Designing a nanobody against an ImmA/IrrE family metallo-endopeptidase

How does a binder grip a surface that mixes oily side chains, charges of both signs and backbone groups that need hydrogen-bond partners? That is the problem posed by this site of helices, strands and loops on the ImmA/IrrE family metallo-endopeptidase from Corynebacterium sp. 13CS0277. None of these binders has been made or tested; structures and binding effects alike are predictions.

Target sequence: MGVRVAYNPQLPYKGLWVAERSMIVLRPHLHPVVERCTLAHELGHAACGHVSTPPAWLHARQEREADQYAARLLIPPDAYAAAEFDHGPHPGGIAKELGVTTHLVEVWRTLNRKDHP

Starting nanobody (VHH): QVQLVESGGGLAQAGGSLRLSCAASGRTSDDLTYAWFRQPPGKEREFVAAGVFRLNLTYYADSVKGRFTISRDNAKNTVYLQMNSLKPEDTAVYYCAAARRLTLTYEELYDYWGQGTQVTVSS

Folding the sequences together gives this model.
């Protein structure tokens, strides 16, 4: 059983994971980069087995895990290294070259922190 | 660097079936999005179906949902479009496309295109 996608113009969010139906719902007419990152985030919920209506204490963890999944899915380390070489350490230029949101670049950097402790 | 070659088009009667094939070669990747688009006579090219097979993710245009199925044979590096319950409105040149970055319906984001195969559905 694969993950299904549906578009709903009435969706108040950019995306939603409906665990009970193995379905990702997206708002239509998002900017293509926003749609890409939103879809990857919802796939993160699917891959991690997250529930649709978590209690508040679990919600933040689930969102963090979904973001981490999306960053890993969309940002290969080689591609990040090349983008950082071309644009310096600024997330905006890196995000533009990689075709992702600045938010996901920041998530990726946190996961892959290389600085001294 | 990815080459796509469609085959399997031809003439069908309304209610019939055809299966299109798209052979992929070159620098293929498990992360590619594969899609089918079609261009009906005298009309703009339109989205039909997309798949990201490593992720078990598929999406279909409303006009073909329930009738068409996109699938892939990993061993042969071939993507298929199974078309059932064909209608005269399905008459078009069908194009296989692939994108390096995750996308579904945005035609302009597909990097690689086949040359198309004609499908004609008579009433």
């Amino acid at each position: 059983m694969g993950v299904r996608v549906a578009y709903n113009p009435q969706l108040p969010y950019k995306g939603l994971w409906v665990a009970e139906r193995s379905m990702i719902v997206l708002r239509p007419h998002l900017h293509p980069v926003v749609e890409r990152c939103t879809l990857a985030h919802e796939l993160g919920h699917a891959a991690c087995g997250h529930v649709s209506t978590p209690p508040a204490w679990l919600h933040a963890r689930q969102e963090r895990e979904a973001d981490q999944y999306a960053a890993r899915l969309l940002i290969p380390p080689d591609a990040y290294a090349a983008a950082e070489f071309d644009h310096g350490p600024h997330p905006g230029g890196i995000a533009k070259e990689l075709g992702v949101t600045t938010h996901l670049v920041e998530v990726w950097r946190t996961l892959n922190r290389k600085d001294h402790p | 660097q990815v080459q796509l070659v469609e085959s399997g088009g031809g003439l069908a009667q309304a209610g019939g079936s055809l299966r299109l094939s798209c052979a992929a070669s070159g620098r293929t990747s498990d992360d590619l999005t594969y899609a089918w688009f079609r261009q009906p006579p005298g009309k703009e090219r339109e989205f039909v179906a997309a798949g990201v097979f490593r992720l078990n993710l598929t999406y279909y245009a409303d006009s073909v949902k329930g009738r068409f199925t996109i699938s892939r044979d990993n061993a042969k590096n071939t993507v298929y479009l199974q078309m059932n319950s064909l209608k005269p409105e399905d008459t078009a040149v069908y194009y296989c496309a692939a994108a390096r970055r995750l996308t579904l319906t945005y035609e302009e984001l597909y990097d690689y295109w086949g040359q198309g195969t004609q499908v004609t559905v008579s009433s």

Numbering runs sequentially along each chain, not by an antibody scheme. The starting binder touches the target through Leu55, Asn56, Leu57 and Tyr59 in its CDR2 loop, and Arg101, Leu102, Leu104, Tyr106 and Leu109 in CDR3. All mutations are in the binder, and each variant is compared with the parent, the best design so far.

1. Problem: Would L55F in CDR2 with L102D in CDR3 hurt how this binder sticks to the target? Solution: Yes, it's predicted to hurt badly. In the parent, Leu55 rests against target Leu73, while Leu102 nestles among target Arg36, Leu39 and Leu74. The variant has no reliable modelled pose. Burying aspartate's charge beside leucines is probably costly, but the two mutations' effects cannot be separated.

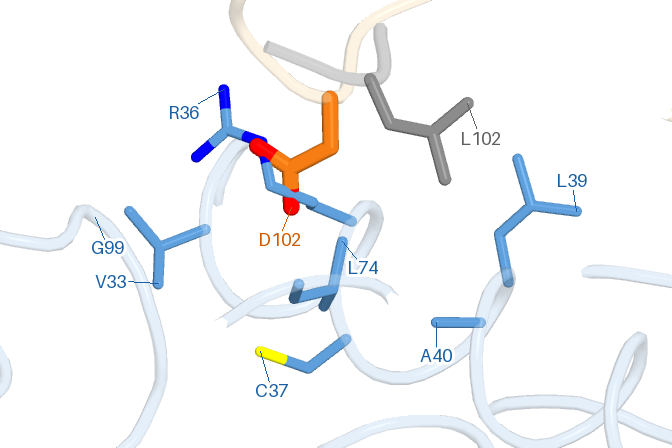
L102D laid onto the parent's pose near target Arg36, Leu39 and Leu74, with the old side chain gray, the new one orange and target residues blue. Throughout, dashed lines are the polar contacts of just the one model drawn; the text follows the consensus of the predictions, so the two can differ.

2. Problem: What's the verdict on L55P with Y106R? Solution: Favourable: predicted binding improves, and this becomes the parent. Binder Pro55 touches target Leu43, where leucine touched Leu73. Binder Arg106 keeps tyrosine's contact with target Pro32 and its hydrogen bond to the Leu30 backbone, and adds a salt bridge to Glu35. Binder Thr58 also gains a backbone hydrogen bond with target Val3, and Leu102 reaches target Ala40. Charge pairing and a stiffer CDR2 may both contribute.

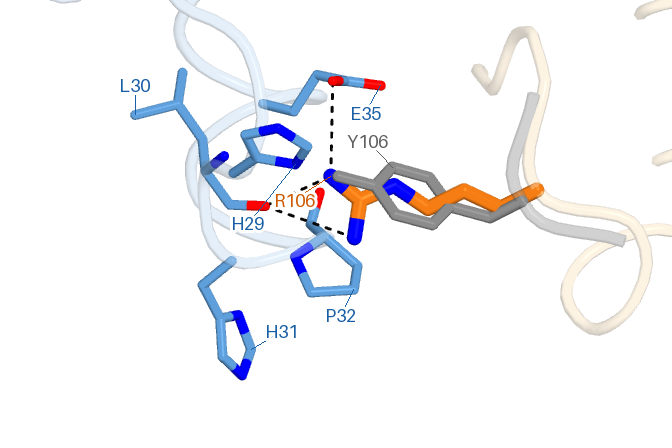
Y106R beside target Leu30, Pro32 and Glu35.

3. Problem: Would T105D with L109M, both in CDR3, make binding any different from the parent's? Solution: Yes, it is expected to be much weaker. Binder position 105 loses its light touch on target Tyr7, and position 109 grazes target Met1 and Gly2 instead of Pro32 and Arg36, suggesting a shifted pose. Binder Leu102 gains target Leu43, but Leu57 leaves target Val3, and Arg101 loses its hydrogen bond to the target's Glu97 backbone.

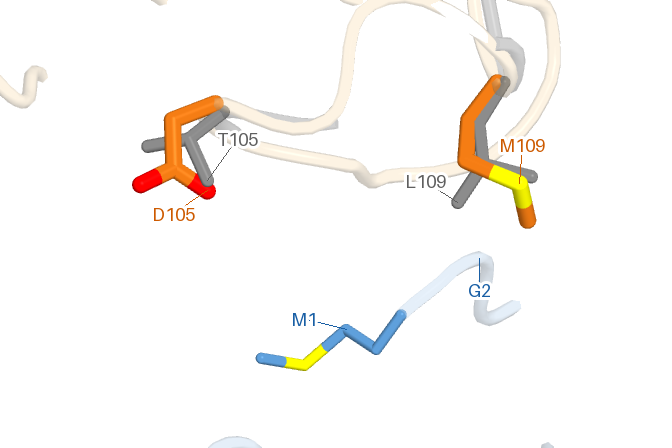
T105D and L109M with target Met1 and Gly2, the parent laid onto the variant's pose.

4. Problem: Would L57F with R106A harm the binder's grip? Solution: Yes, the predicted harm is large. The parent's Leu57 fits among target Val3, Val5, Leu39 and Leu43, where a phenyl ring may be too bulky. Alanine also cannot replace Arg106's salt bridge to target Glu35. With no dependable pose, either explanation remains open.

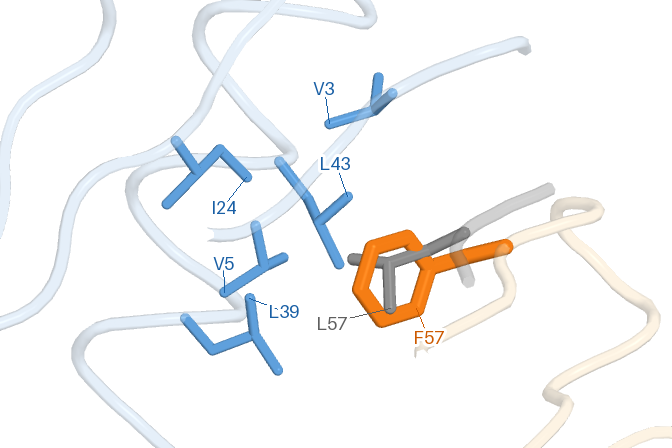
L57F among target Val3, Val5, Leu39 and Leu43.

5. Problem: What's the verdict on R101E with L102F? Solution: Unfavourable, with far weaker predicted binding. The parent's Arg101 lies against target Arg36, despite their like charges, and hydrogen-bonds to the target's Glu97 backbone. Glutamate offers an opposite charge but cannot donate that bond, and phenylalanine may overfill the space around binder Leu102. The variant's own contacts are uncertain.

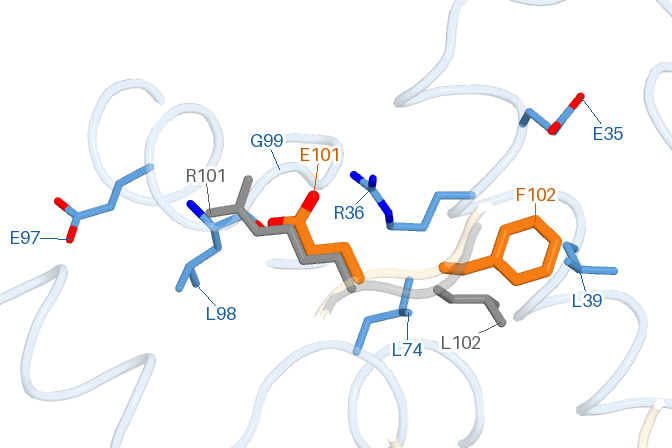
R101E and L102F on the parent's pose, near target Arg36, Leu74 and Glu97.

6. Problem: Would R101A with L109D change how tightly the binder holds? Solution: Yes, it should hold far more weakly. Alanine removes the side chain that reaches target Glu97, while aspartate puts a charge where binder Leu109 only brushes target Pro32 and Arg36. Losing arginine seems the likelier cause, though there is no trustworthy pose to check.

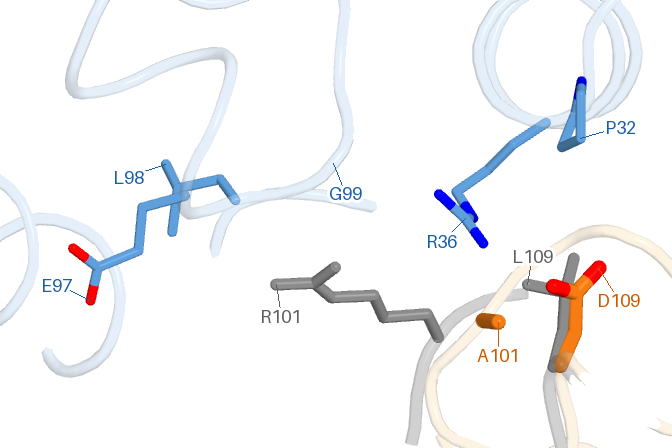
R101A and L109D on the parent's pose, near target Pro32, Arg36 and Glu97.

7. Problem: Would L104Q with R106W hurt binding? Solution: Yes, severely, according to the prediction. Binder Leu104 covers target Val5 and Leu39, a greasy patch that probably suits polar glutamine poorly. Tryptophan at binder position 106 gives up the charge that pairs with target Glu35. The variant cannot be placed with confidence, so these remain inferences.

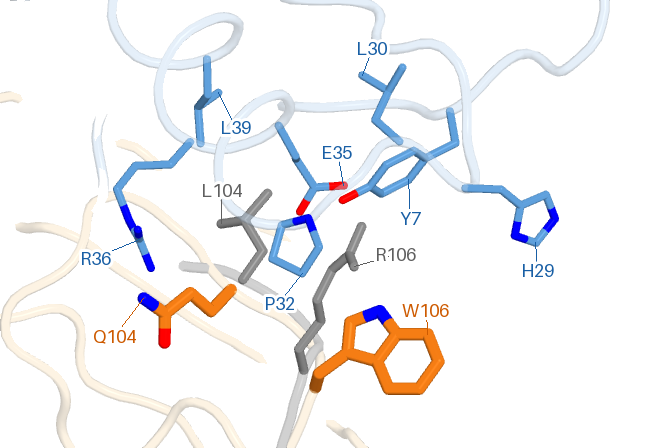
L104Q and R106W on the parent's pose, near target Pro32, Glu35 and Leu39.

8. Problem: What's the verdict on R101Y alone? Solution: Unfavourable: computed binding is much weaker. Tyrosine only skims target Arg36 and Leu74, without arginine's hydrogen bond to the target's Glu97 backbone, and binder Leu57 slips off target Leu39. A rigid ring apparently cannot stand in for a long, flexible hydrogen-bond donor.

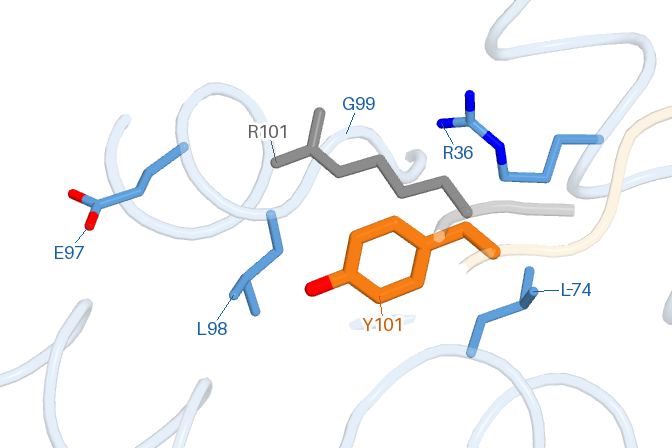
R101Y near target Arg36, Leu74 and Glu97.

9. Problem: Would R101D leave binding any different from the parent's? Solution: Yes, it is predicted to be far weaker, and no clear pose emerges. Aspartate might attract target Arg36, but it is short and cannot donate a hydrogen bond to target Glu97. Arginine's reach and bonding seem to outweigh the repulsion between like charges.

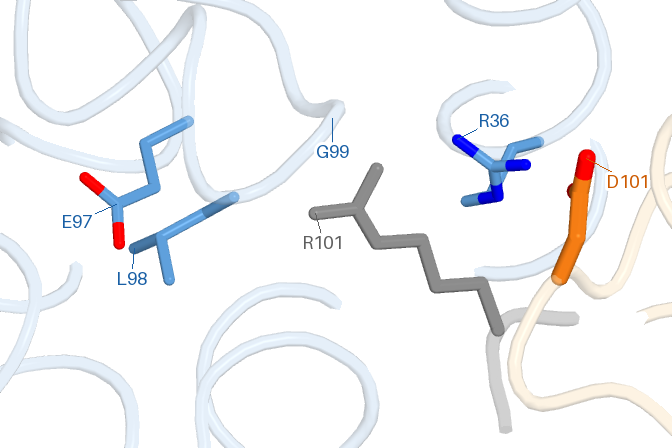
R101D on the parent's pose, near target Arg36 and Glu97.

10. Problem: Would R101P hurt how the binder sticks? Solution: Yes, it should hurt a great deal. Binder Pro101 makes a backbone hydrogen bond to target Arg36 but none to Glu97. Neighbouring Arg100 moves against target Arg36 and bonds to the Leu98 backbone. Meanwhile, binder Leu102 loses its hydrogen bond to target Arg36 and its contact with Leu74, and binder Leu104 leaves target Val5. Proline appears to rearrange CDR3 at both leucines' expense.

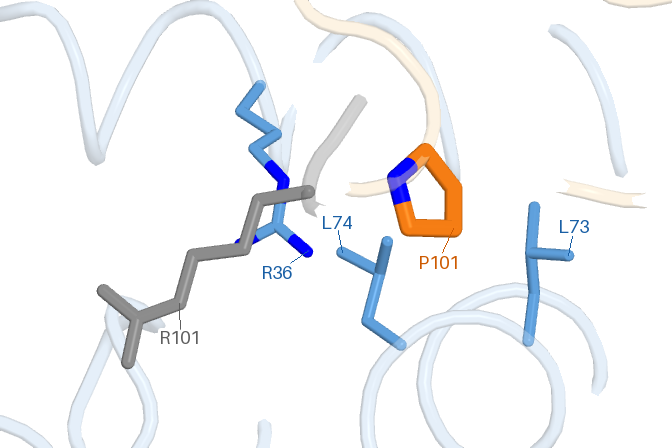
R101P near target Arg36, Leu73 and Leu74, the parent laid onto the variant's pose.

11. Problem: What's the verdict on L104G? Solution: Unfavourable, with a steep fall in predicted binding and no credible pose. Glycine has no side chain to cover target Val5 and Leu39, and it may also loosen CDR3. This single mutation suggests that binder Leu104 matters in its own right.

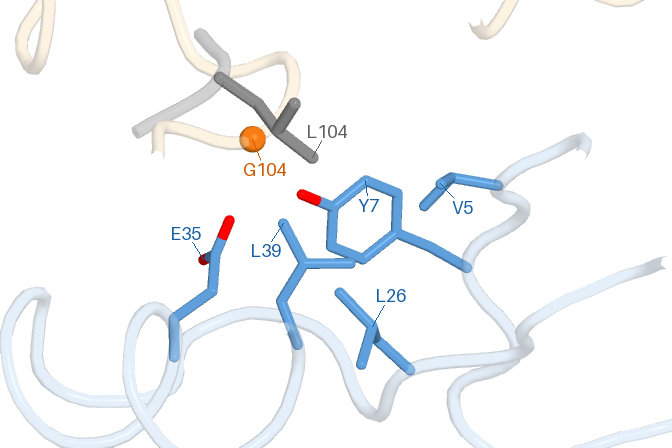
L104G near target Val5, Tyr7 and Leu39.

12. Problem: Would P55F make the nanobody bind any differently? Solution: Yes, more weakly, as modelled. Phenylalanine keeps proline's contact with target Leu43 and adds Tyr69 and Leu73, while binder Leu57 loses target Leu39. The ring may displace CDR2, or the loop may miss proline's stiffness. Touching more of the target need not mean fitting it better.

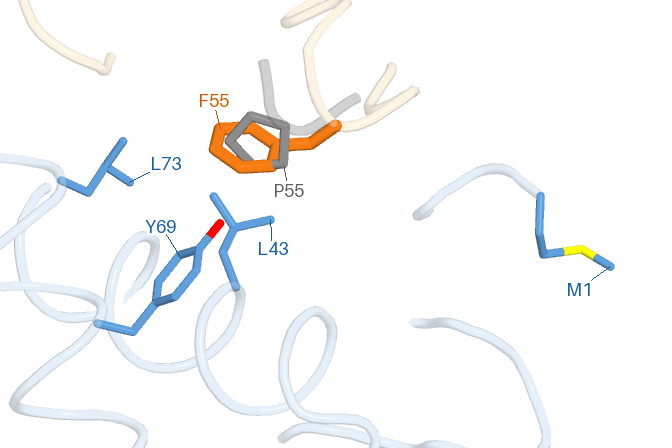
P55F beside target Leu43, Tyr69 and Leu73.

13. Problem: Would L57P with R106D damage binding? Solution: Yes, heavy damage is predicted, and the pose is unresolved. Proline replaces a leucine seated in the hydrophobic patch around target Val3, and may distort the backbone pairing made by binder Asn56 and Thr58. Aspartate would face target Glu35 with a like charge, probably turning attraction into repulsion.

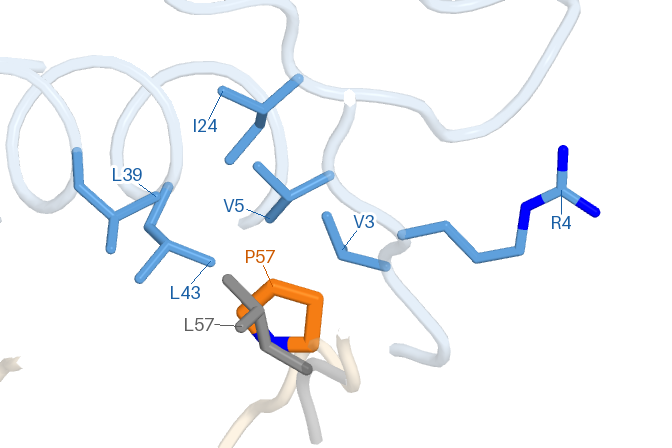
L57P on the parent's pose, near target Val3, Val5 and Leu43.

14. Problem: What's the verdict on N56W with L102R? Solution: Unfavourable, with much weaker binding expected. The parent's Asn56 sits against target Gly2 and pairs backbones with Val3, where tryptophan may be too large. Arginine at binder position 102 would bring charge among target Leu39, Ala40 and Leu74, next to Arg36. No convincing pose shows which matters more.

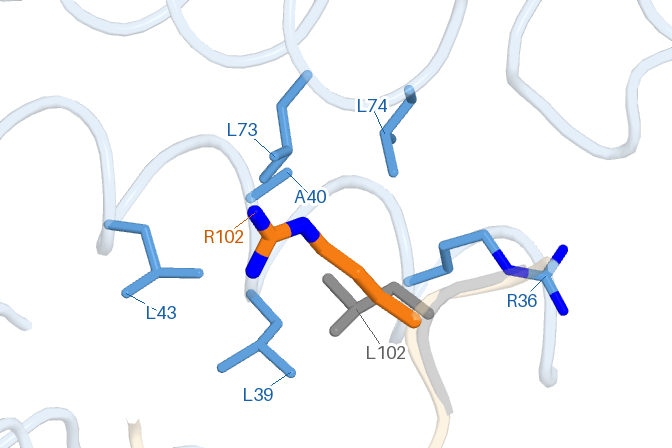
L102R on the parent's pose, among target Arg36, Leu39, Ala40 and Leu74.

15. Problem: Would D31I in CDR1 alter binding relative to the parent? Solution: Yes, predicted binding weakens. Neither aspartate nor isoleucine touches the target consistently, so the contacts do not explain this result.

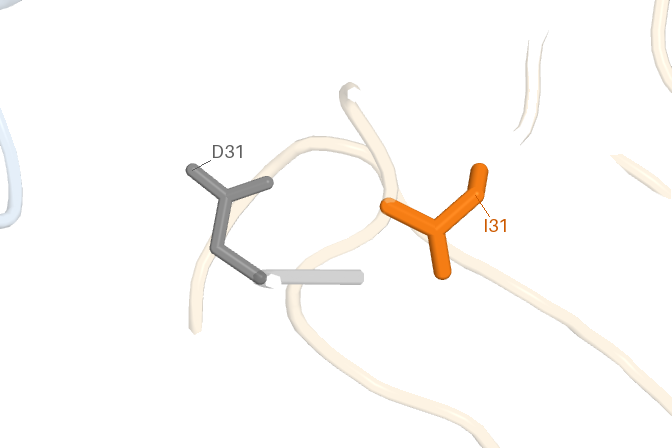
D31I, the parent laid onto the variant's pose, with no target residue close enough to draw.

16. Problem: Would T105R hurt how the binder sticks? Solution: No, it should help, actually. Threonine only grazes target Tyr7, whereas arginine lies against it. A long, positively charged side chain suits an aromatic ring, which may explain the gain. This variant, carrying L55P, Y106R and T105R, becomes the parent.

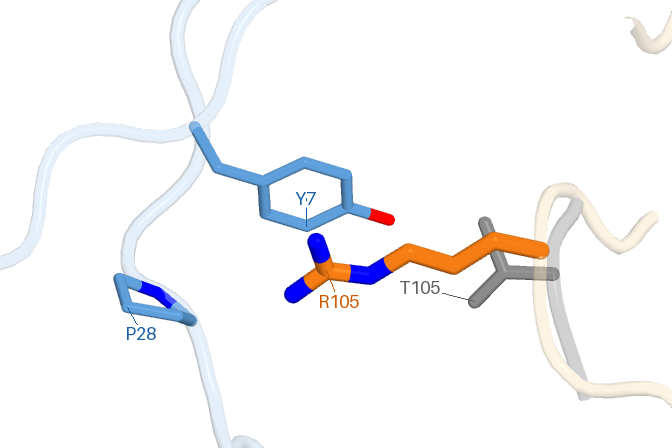
T105R near target Tyr7 and Pro28.

17. Problem: What's the verdict on P55S with R101F? Solution: Unfavourable: modelled binding drops sharply. Serine still touches target Leu43 and phenylalanine still meets target Arg36, but the hydrogen bond to target Glu97 disappears, as does a backbone bond between binder Thr58 and target Val5. This fits the other replacements of Arg101, although a looser CDR2 may contribute.

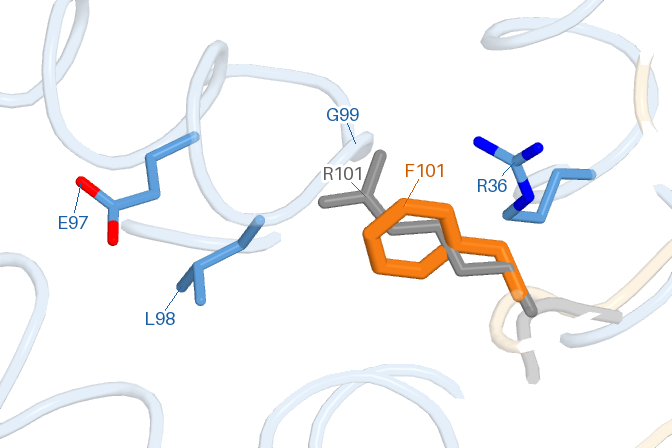
R101F near target Arg36, Glu97 and Leu98.

18. Problem: Would D31R with L57A leave the nanobody binding any differently from the parent? Solution: Yes, it is predicted to bind more strongly, and both mutations are kept. Where aspartate had no lasting contact, binder Arg31 hydrogen-bonds to the target's Leu73 backbone and rests on Pro76. Binder Ala57 keeps target Val3 but gives up Val5, Leu39 and Leu43, while binder Pro55 gains target Tyr69. The CDR1 contact may outweigh the lost packing, or alanine may let CDR2 settle; neither mutation is tried alone.

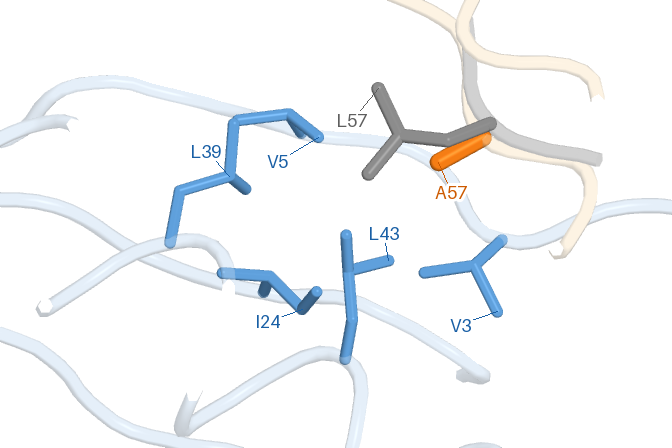
L57A near target Val3, Val5, Leu39 and Leu43.

The best design is variant 18, which carries D31R, L55P, L57A, T105R and Y106R and is predicted to bind far better than the starting nanobody, with a confidently modelled interface.

Final sequence: QVQLVESGGGLAQAGGSLRLSCAASGRTSDRLTYAWFRQPPGKEREFVAAGVFRPNATYYADSVKGRFTISRDNAKNTVYLQMNSLKPEDTAVYYCAAARRLTLRREELYDYWGQGTQVTVSS

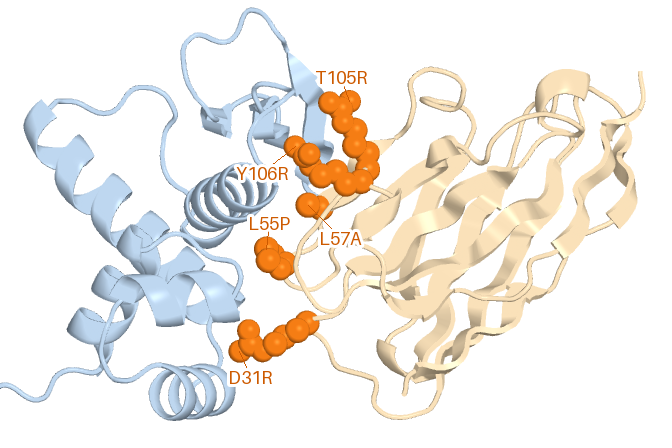
The whole final complex, with the target pale blue, the binder pale orange and side chains that differ from the start as orange spheres.

What does this target want from a binder? The predictions favour a hydrophobic centre with arginines around it. In CDR3, they favour Leu102 against target Leu39, Ala40 and Leu74, and Leu104 against target Val5 and Leu39. Around these, binder Arg101 bonds to the target's Glu97 backbone, Arg105 lies on target Tyr7, and Arg106 pairs with target Glu35. From CDR1, Arg31 reaches the target's Leu73 backbone.

In CDR2, the favoured design has compact Pro55 and Ala57, backbone pairing from Asn56 and Thr58 to the target strand at Val3 and Val5, and Tyr59 against target Val5 and Tyr7. The gains at binder positions 31, 55, 57 and 106 come from paired mutations, so individual credit is uncertain.

The predictions argue against replacing Arg101, even to complement target Arg36, against stripping away Leu104's side chain, and against phenylalanine at binder position 55 or isoleucine at 31. Paired mutations also caution, less directly, against charge or extra bulk at 102, phenylalanine or proline at 57, and acidic side chains at 105 and 106.